Designing a nanobody against a YqiA/YcfP family hydrolase

The target was a YqiA/YcfP family alpha/beta fold hydrolase from Croceibacter atlanticus, possibly one domain of it: MNILYLHGLDSSLSEEKLEVLKPHGNIFYPQLDYRENSNCLDYVLKQYKDLKFHAIIGSSMGGFLGYHISNALNAPALLFNPALAYRTVHQDMRLIINDKPNYKSLILGAKDTVVTPVSTLDFVSHHINSKTNFSIKIRQELEHRIPVNIFEEEVKIFFNQVITTNK

The starting nanobody, numbered sequentially along its chain, was: QVQLQESGGGLVQPGGSLRLSCAASGFTFEDMGFRWYRQAPGEEREFVAFINPDGDDTNYADSVKGRFTISRDNGKNTLYLQMNSLKPEDTAVYFCVADSRRGPRSWGQGTQVTVSS

Structure prediction before any mutation:
């Protein structure tokens, strides 16, 4: 399985989280400079145009990017506190037309004051008629940053779902 | 293995110009984004410029906007930085950087640029 991980603003994939992902396949985790490149969506799609991704994982700004890459590639996504409704750093988006069903698992922190669950649920409510099958979980003690133990738990659940639907 | 080799650094007077080159090998050049970073003695590495794979989207640090131009020649697997109106504060080692498809970026060894009267 080819797995794309998309980090948030001013962040990177930690070694601990990389070790959580490695058992599930080949991990691609590009360094993205959202402040210096307003077209990160186009950059990622062009950089990997010769690859097929089976899963997209992202956090915060990378969750926003991952949402749209999931639509573009028709790949299932696991998105932590995705900045879907509002972003402090501008990103240009081109129209992504997705006419095939896809699966997105959204993991929201109830205590997230940077990307509030209210704003994310409002975004999803305006996309209820899309071809996306949403799974939404609100974790009561979760803040904006995702601890490794919660990341591991949700990654295992996500890949069990992906494997079951795939074979 | 990605290999990056910078050239074109040197000593130049304030207001002068230099053109840095970065020769790249060991990967598919046209599929990669590239950057220039610089590091002055005792300071952290600083972003200078970015160019996407097609060369049609670029970005610059505020300190170099209007003076520096990043470009690429996919036919020659070469990245360029044209530096005009050079100032003493531009004195640094300049690094060519390739965005890795798998994770950590690939860095060149750097080329020294010195702007002094």
């Amino acid at each position: 399985m080819n797995i794309l991980y998309l980090h948030g603003l001013d962040s990177s994939l930690s070694e601990e989280k990389l070790e959580v992902l490695k058992p599930h396949g080949n991990i691609f985790y590009p360094q993205l400079d959202y402040r210096e490149n307003s077209n990160c969506l186009d950059y990622v799609l062009k950089q990997y145009k010769d690859l097929k991704f089976h899963a997209i994982i992202g956090s915060s700004m990378g969750g926003f990017l991952g949402y749209h890459i999931s639509n573009a590639l028709n790949a299932p996504a696991l998105l932590f506190n995705p900045a879907l409704a509002y972003r402090t750093v501008h990103q240009d988006m081109r129209l992504i037309i997705n006419d095939k069903p896809n699966y997105k698992s959204l993991i929201l922190g109830a205590k997230d004051t940077v990307v509030t669950p209210v704003s994310t649920l409002d975004f999803v409510s305006h996309h209820i008629n899309s071809k996306t099958n949403f799974s939404i979980k609100i974790r009561q003690e979760l803040e904006h940053r995702i601890p490794v133990n919660i990341f591991e738990e949700e990654v295992k659940i996500f890949f069990n779902q992906v494997i079951t639907t795939n074979k | 293995q990605v290999q990056l080799q910078e050239s074109g650094g040197g000593l130049v007077q304030p207001g002068g110009s230099l053109r840095l080159s970065c020769a790249a090998s060991g990967f598919t050049f046209e599929d990669m984004g590239f950057r220039w970073y610089r590091q002055a003695p005792g300071e952290e590495r600083e972003f200078v410029a970015f160019i996407n794979p097609d060369g049609d989207d670029t970005n610059y640090a505020d300190s170099v906007k209007g003076r520096f131009t990043i470009s690429r020649d996919n036919g020659k697997n070469t990245l360029y930085l044209q530096m005009n109106s050079l100032k003493p504060e531009d004195t640094a080692v300049y690094f060519c950087v390739a965005d890795s498809r798998r994770g950590p970026r690939s860095w060149g060894q750097g080329t020294q640029v010195t702007v002094s009267s």

All structures and outcomes here were computed rather than measured, so experiments might tell a different story.

The first trial made R35→H/R101→Y in the nanobody. R35 had formed a salt bridge with target D33, while R101 paired with target D50 and hydrogen-bonded to target Q47 and Y48. The variant scored below the starting design and had no reliable placement on the target, plausibly because both acids lost their positive partners.

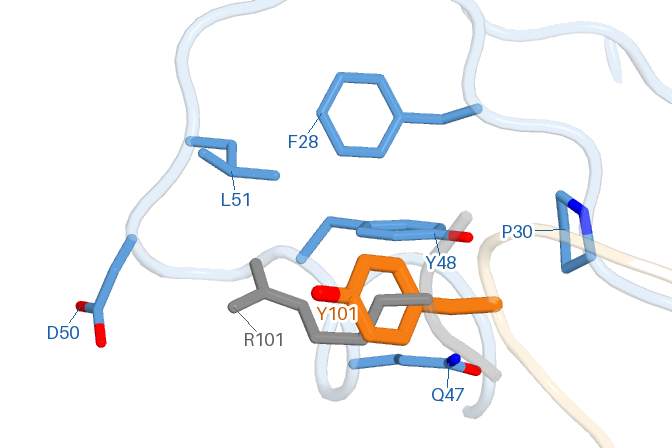
R101→Y, with the old side chain gray, the new one orange, and target Q47, Y48 and D50 blue. Dashes in these pictures mark polar contacts in a single prediction; the description keeps to bonds found in a majority of the models.

Trial 2 tried M32→L/G33→F/D99→R. Binder M32 had no lasting contact, G33 grazed target Y43, and D99 hydrogen-bonded to that tyrosine. The combination was computed to be unfavorable. No clear binding mode emerged, leaving the charge reversal at 99 only a suspect.

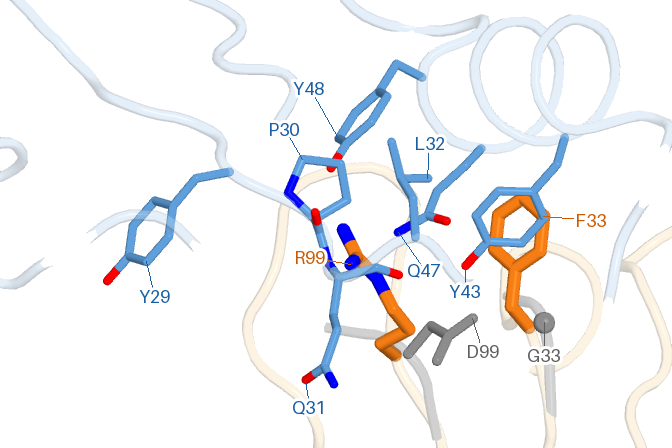
D99→R and G33→F, overlaid on the earlier pose near target Q31, Y43 and Q47.

Next came G33→Q/R35→G/D99→N, altering the glycine and aspartate beside target Y43 and the arginine paired with target D33. It ranked lower than the start. Its position was uncertain, though removing the salt bridge probably contributed.

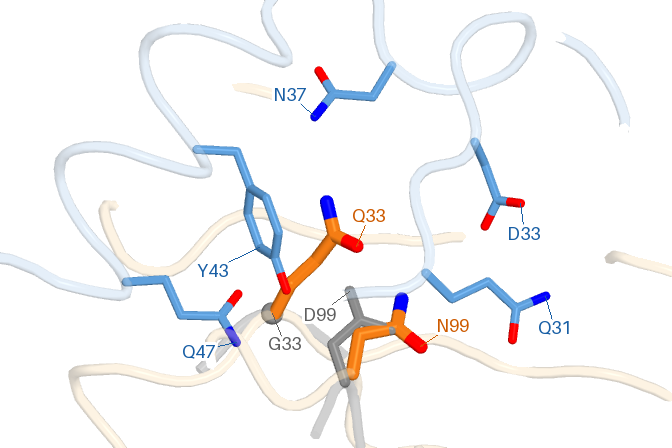
D99→N and G33→Q, overlaid on the earlier pose near target Q31 and Y43.

In trial 4, G55→D/R101→G replaced a glycine without steady contacts and the arginine reaching target Q47, Y48 and D50. The pair was predicted to diminish binding. The complex was poorly defined, perhaps because glycine both removed a charged anchor and loosened CDR3.

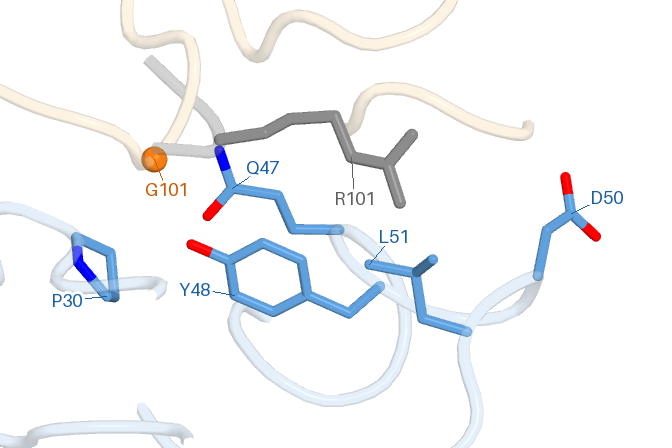
R101→G beside target Q47, Y48 and D50.

Trial 5, G33→R/D99→L/R101→F, changed the same arginine along with the glycine and aspartate next to target Y43. It scored below the start. No dependable arrangement was found, and hydrophobic groups may have been poor substitutes where polar bonds had been.

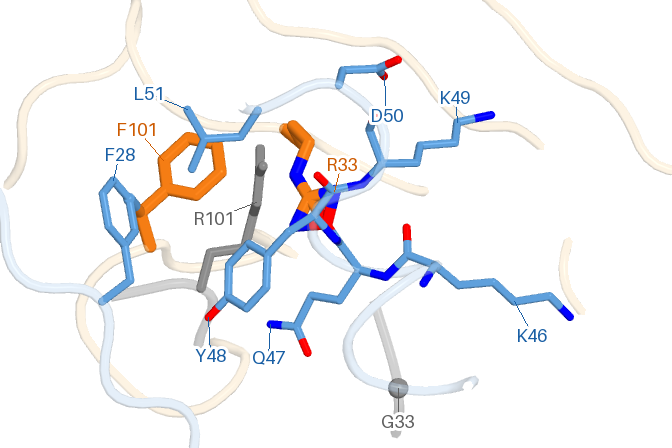
R101→F and G33→R near target Q47, Y48 and D50.

Trial 6 introduced E30→S/P104→D. Binder E30 had no steady partner, and P104 rested against target Y29. This design ranked far higher and became the running best. D104 kept the packing and added a hydrogen bond to target Y29, while binder R35 and G103 gained hydrogen bonds to target Q31 and D99 settled against it. Some packing on target D33, N37 and Y43 was lost. Since S30 stayed out of contact, the likelier contributor was D104, whose carboxylate offers hydrogen bonding that a proline ring cannot.

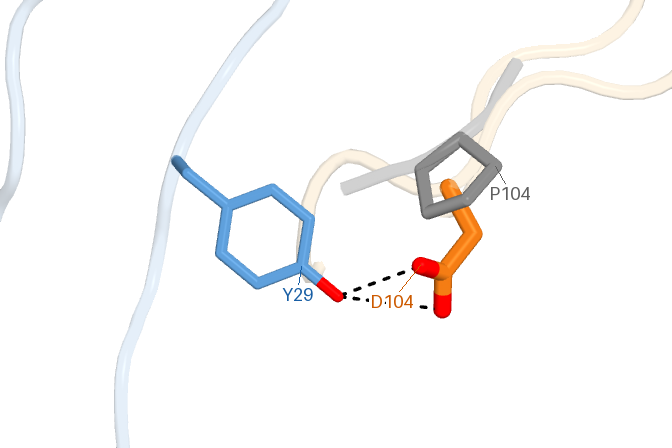
P104→D beside target Y29.

On that background came R35→K/F50→Y/R102→G. R35 had bonded to target Q31 and D33, F50 lay against target Y43, and R102 ran along target I27, F28 and Y29. The changes were predicted to destabilize the complex greatly. K35 and Y50 preserved their predecessors' contacts, but G102 kept only the backbone bond to target Y29, and binder D104 stopped packing there. Losing the R102 side chain therefore seemed the main cost, despite new contacts elsewhere.

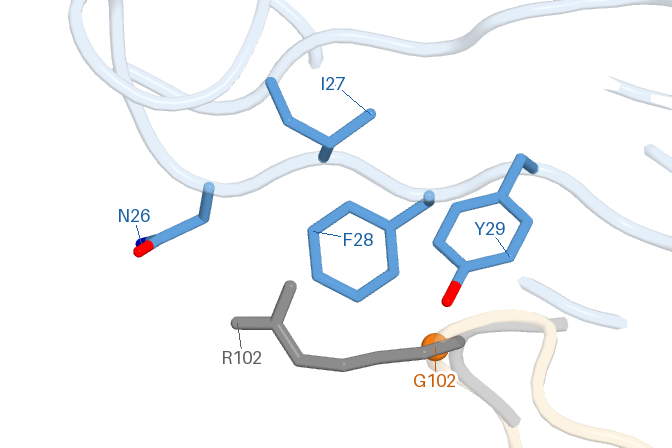
R102→G alongside target I27, F28 and Y29.

Trial 8 made R35→Y/F50→Y/N59→Q, where R35 had held target Q31 and D33, F50 touched target Y43, and N59 touched target N37. It scored far below the running best and could not be placed reliably. Tyrosine's inability to form the salt bridge to target D33 was one possible cause.

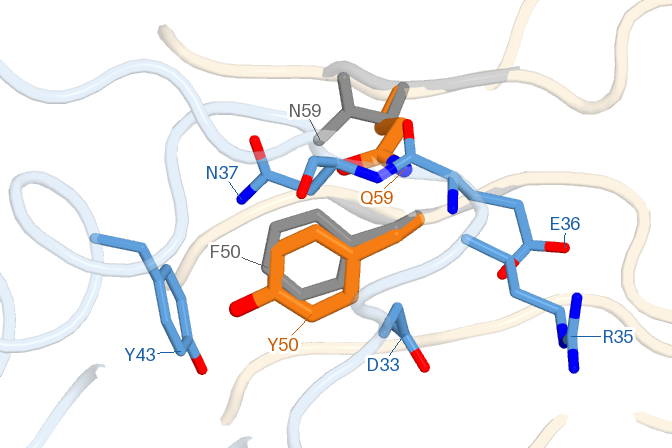
N59→Q and F50→Y, overlaid on the earlier pose near target E36, N37 and Y43.

F50→L/R101→E/D104→E followed, at residues contacting target Y43, D50 and Y29, respectively. This was computed to be strongly unfavorable. The geometry was unresolved, but a glutamate at 101 would be expected to repel target D50.

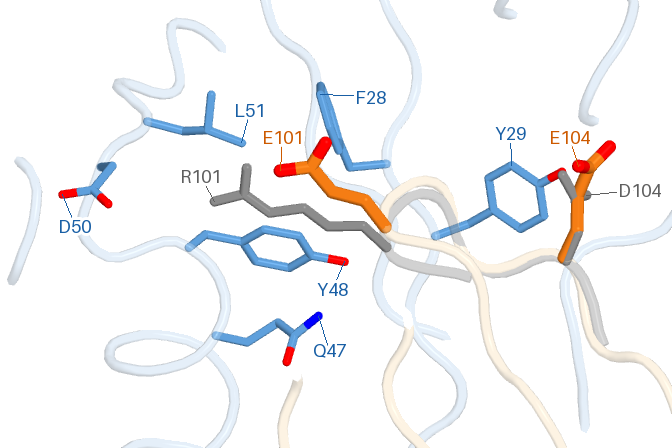
R101→E and D104→E near target Y29, Y48 and D50.

Trial 10 tested P53→I/G103→R/R105→S. P53 had brushed target Q47, while the G103 backbone hydrogen-bonded to target Q31 and R105 leaned on it. The variant ranked much lower, without a settled binding mode. Position 103 may have had little room for a side chain.

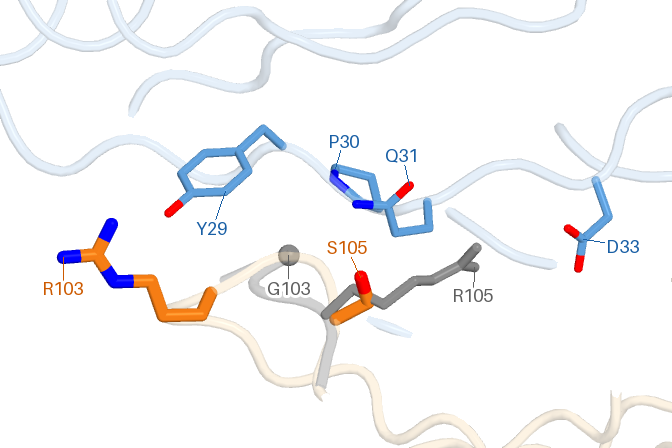
G103→R and R105→S, overlaid on the earlier pose near target Y29 and Q31.

Trial 11 made M32→L/G33→F/S100→T, at positions with no steady target contact in the running best. It was predicted to boost binding, and all three changes were carried forward. F33 now packed against target Y43 and Q47, whereas L32 and T100 found no partner, suggesting that the ring filled unused space. The same two CDR1 changes had appeared in trial 2, which cast more suspicion on D99→R there, although the backgrounds differed.

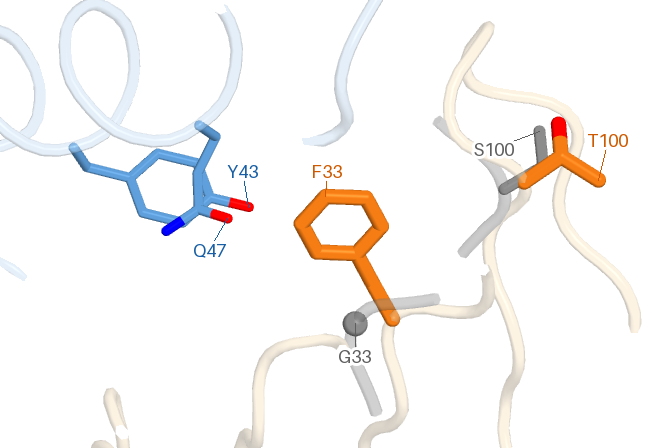
G33→F and S100→T with target Y43 and Q47.

Next, F50→Y/D104→E/R105→N altered residues lying against target Y43, Y29 and Q31, respectively. The result scored far below the new running best, with no trustworthy contacts to explain why. Every trial containing Y50 or E104 had lost ground, but always alongside other changes.

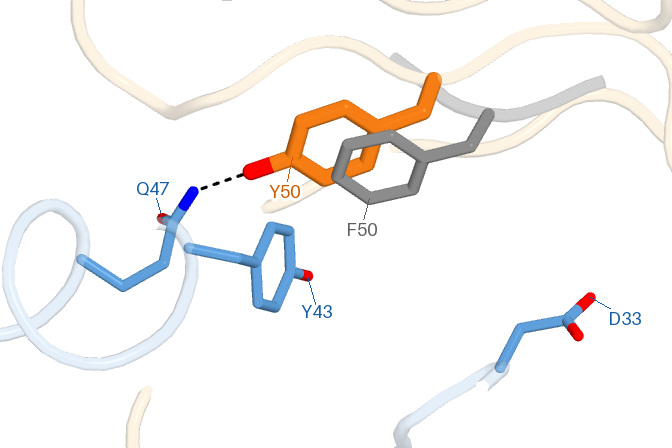
F50→Y near target D33, Y43 and Q47.

Trial 13, P53→S/G103→Y/R105→G, revisited the proline near target Q47 and the glycine and arginine contacting target Q31. It was predicted to diminish binding sharply. Placement was again uncertain, consistent with crowding at 103 or lost packing at 105.

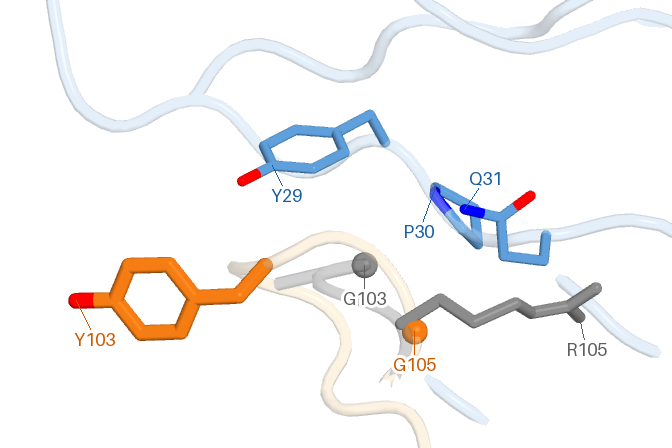
G103→Y and R105→G, overlaid on the earlier pose near target Y29, P30 and Q31.

Trial 14 applied F33→G/T100→S/D104→P, restoring starting residues. F33 had covered target Y43 and Q47, T100 had no steady partner, and D104 bonded to target Y29. The reversal was computed to be highly unfavorable. The ring's packing and the aspartate's hydrogen bond vanished, and the nanobody shifted, recovering some of its original contacts. S30 and L32 remained, so they were apparently insufficient to sustain the earlier gains.

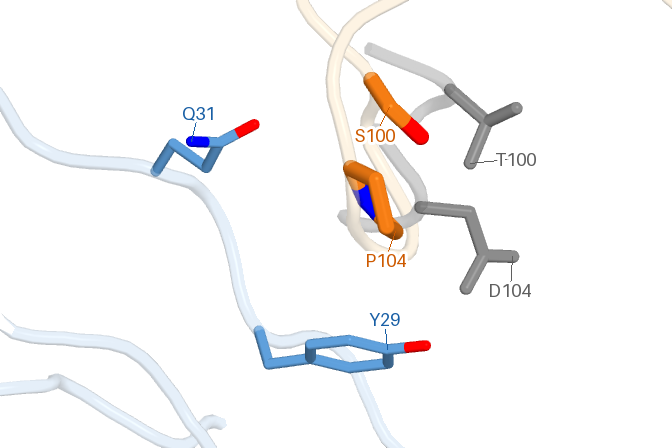
D104→P and T100→S with target Y29 and Q31.

Trial 15 changed CDR2 with F50→H/N52→S/N59→S. F50 had rested on target Y43, N52 skimmed target Q47, and N59 touched target N37. The design scored above the running best and replaced it. H50 kept the packing and added a hydrogen bond to target Y43, S52 made only glancing contact, and S59 met target E36. Binder D57 also engaged target Y43 and Q47, though binder D56 lost its salt bridge to target K46. A compact polar ring plausibly suited the tyrosine, while the smaller serines may have let the loop settle.

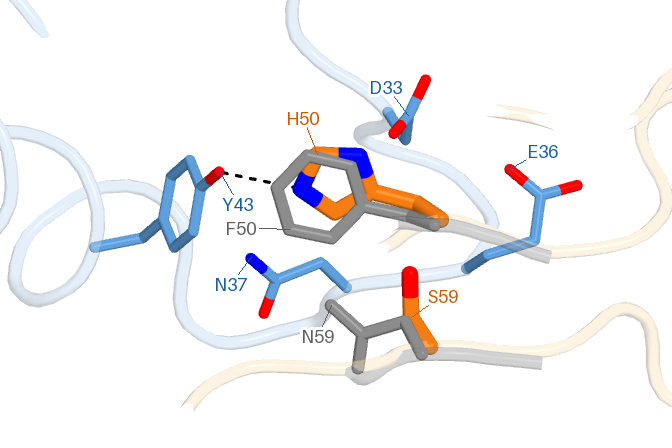
F50→H and N59→S near target E36, N37 and Y43.

Then F33→V/D104→W replaced the ring on target Y43 and Q47 and the aspartate bonded to target Y29. This was predicted to destabilize the complex. Both new residues only grazed those partners, and hydrogen bonds from binder D57 and G103 disappeared. Valine was probably too short, and tryptophan's bulk did not seem to replace a well-placed polar group.

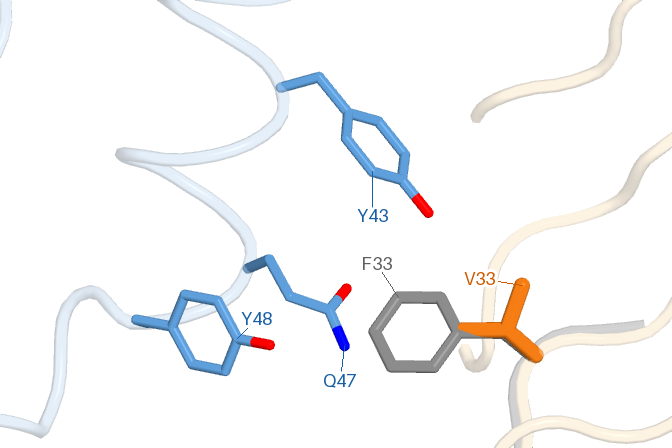
F33→V near target Y43, Q47 and Y48.

Trial 17 made H50→F/S52→N/D99→L. H50 had hydrogen-bonded to target Y43, S52 lightly touched target Y43 and Q47, and D99 lay against target Q31. It ranked far lower and gave no well-defined complex, possibly reflecting the loss of polar groups at 50 and 99.

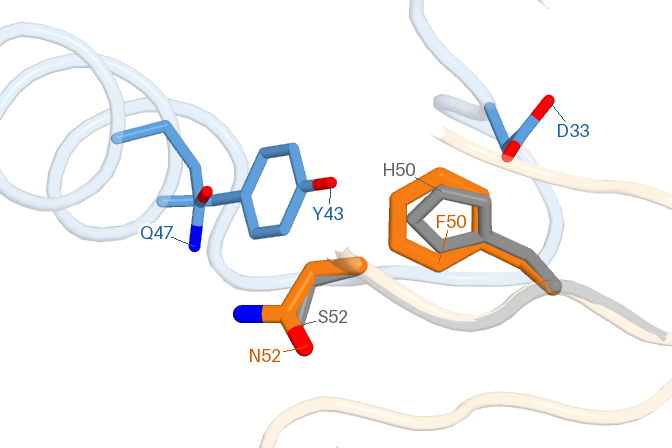
H50→F and S52→N, overlaid on the earlier pose near target Y43 and Q47.

Trial 18 paired H50→F/D99→N, again at the contacts with target Y43 and Q31. It scored far below the running best, with no reliable placement. Because earlier designs had docked with F50, the charge at 99 may have mattered, although that change was never isolated.

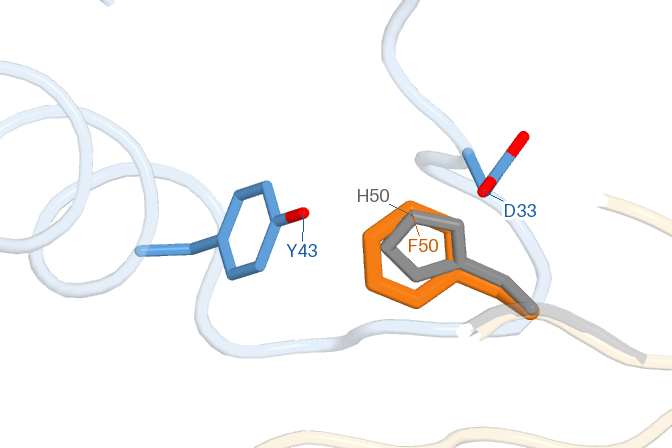
H50→F, overlaid on the earlier pose near target D33 and Y43.

The best design overall came from trial 15, carried E30→S/M32→L/G33→F/F50→H/N52→S/N59→S/S100→T/P104→D, and ranked far higher than the start: QVQLQESGGGLVQPGGSLRLSCAASGFTFSDLFFRWYRQAPGEEREFVAHISPDGDDTSYADSVKGRFTISRDNGKNTLYLQMNSLKPEDTAVYFCVADTRRGDRSWGQGTQVTVSS

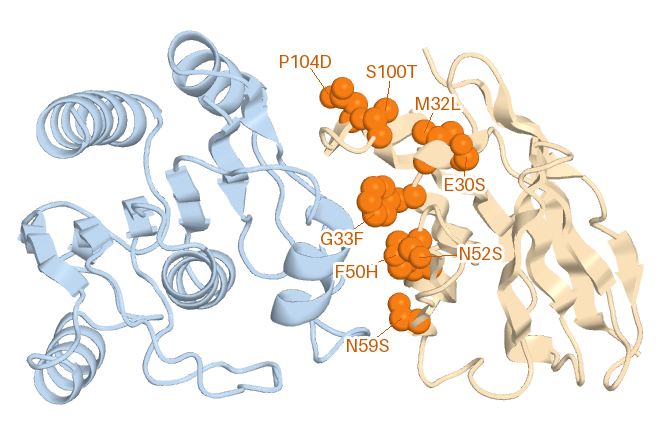
The final complex, with the target pale blue, the binder pale orange, and side chains differing from the start as orange spheres.

Taken together, the predictions favored a binder that met the target's tyrosines with both packing and hydrogen bonds. Around target Y43 and Q47, that meant phenylalanine at binder position 33 and histidine at 50, with small residues at 52 and 59 and with D57 also pairing with target K46. Along target Y29 and Q31, it meant binder R102, G103, D104 and R105, supported by D99. Positive side chains at binder 35 and 101 complemented target D33 and D50.

The predictions disfavored designs that removed those positive charges, replaced the aspartate at 99 or 104, stripped the side chain from 102, put bulk at 103, or shrank F33. Because every trial combined changes, these preferences remained inferences about individual positions, best supported where the modelled contacts changed along with the outcome.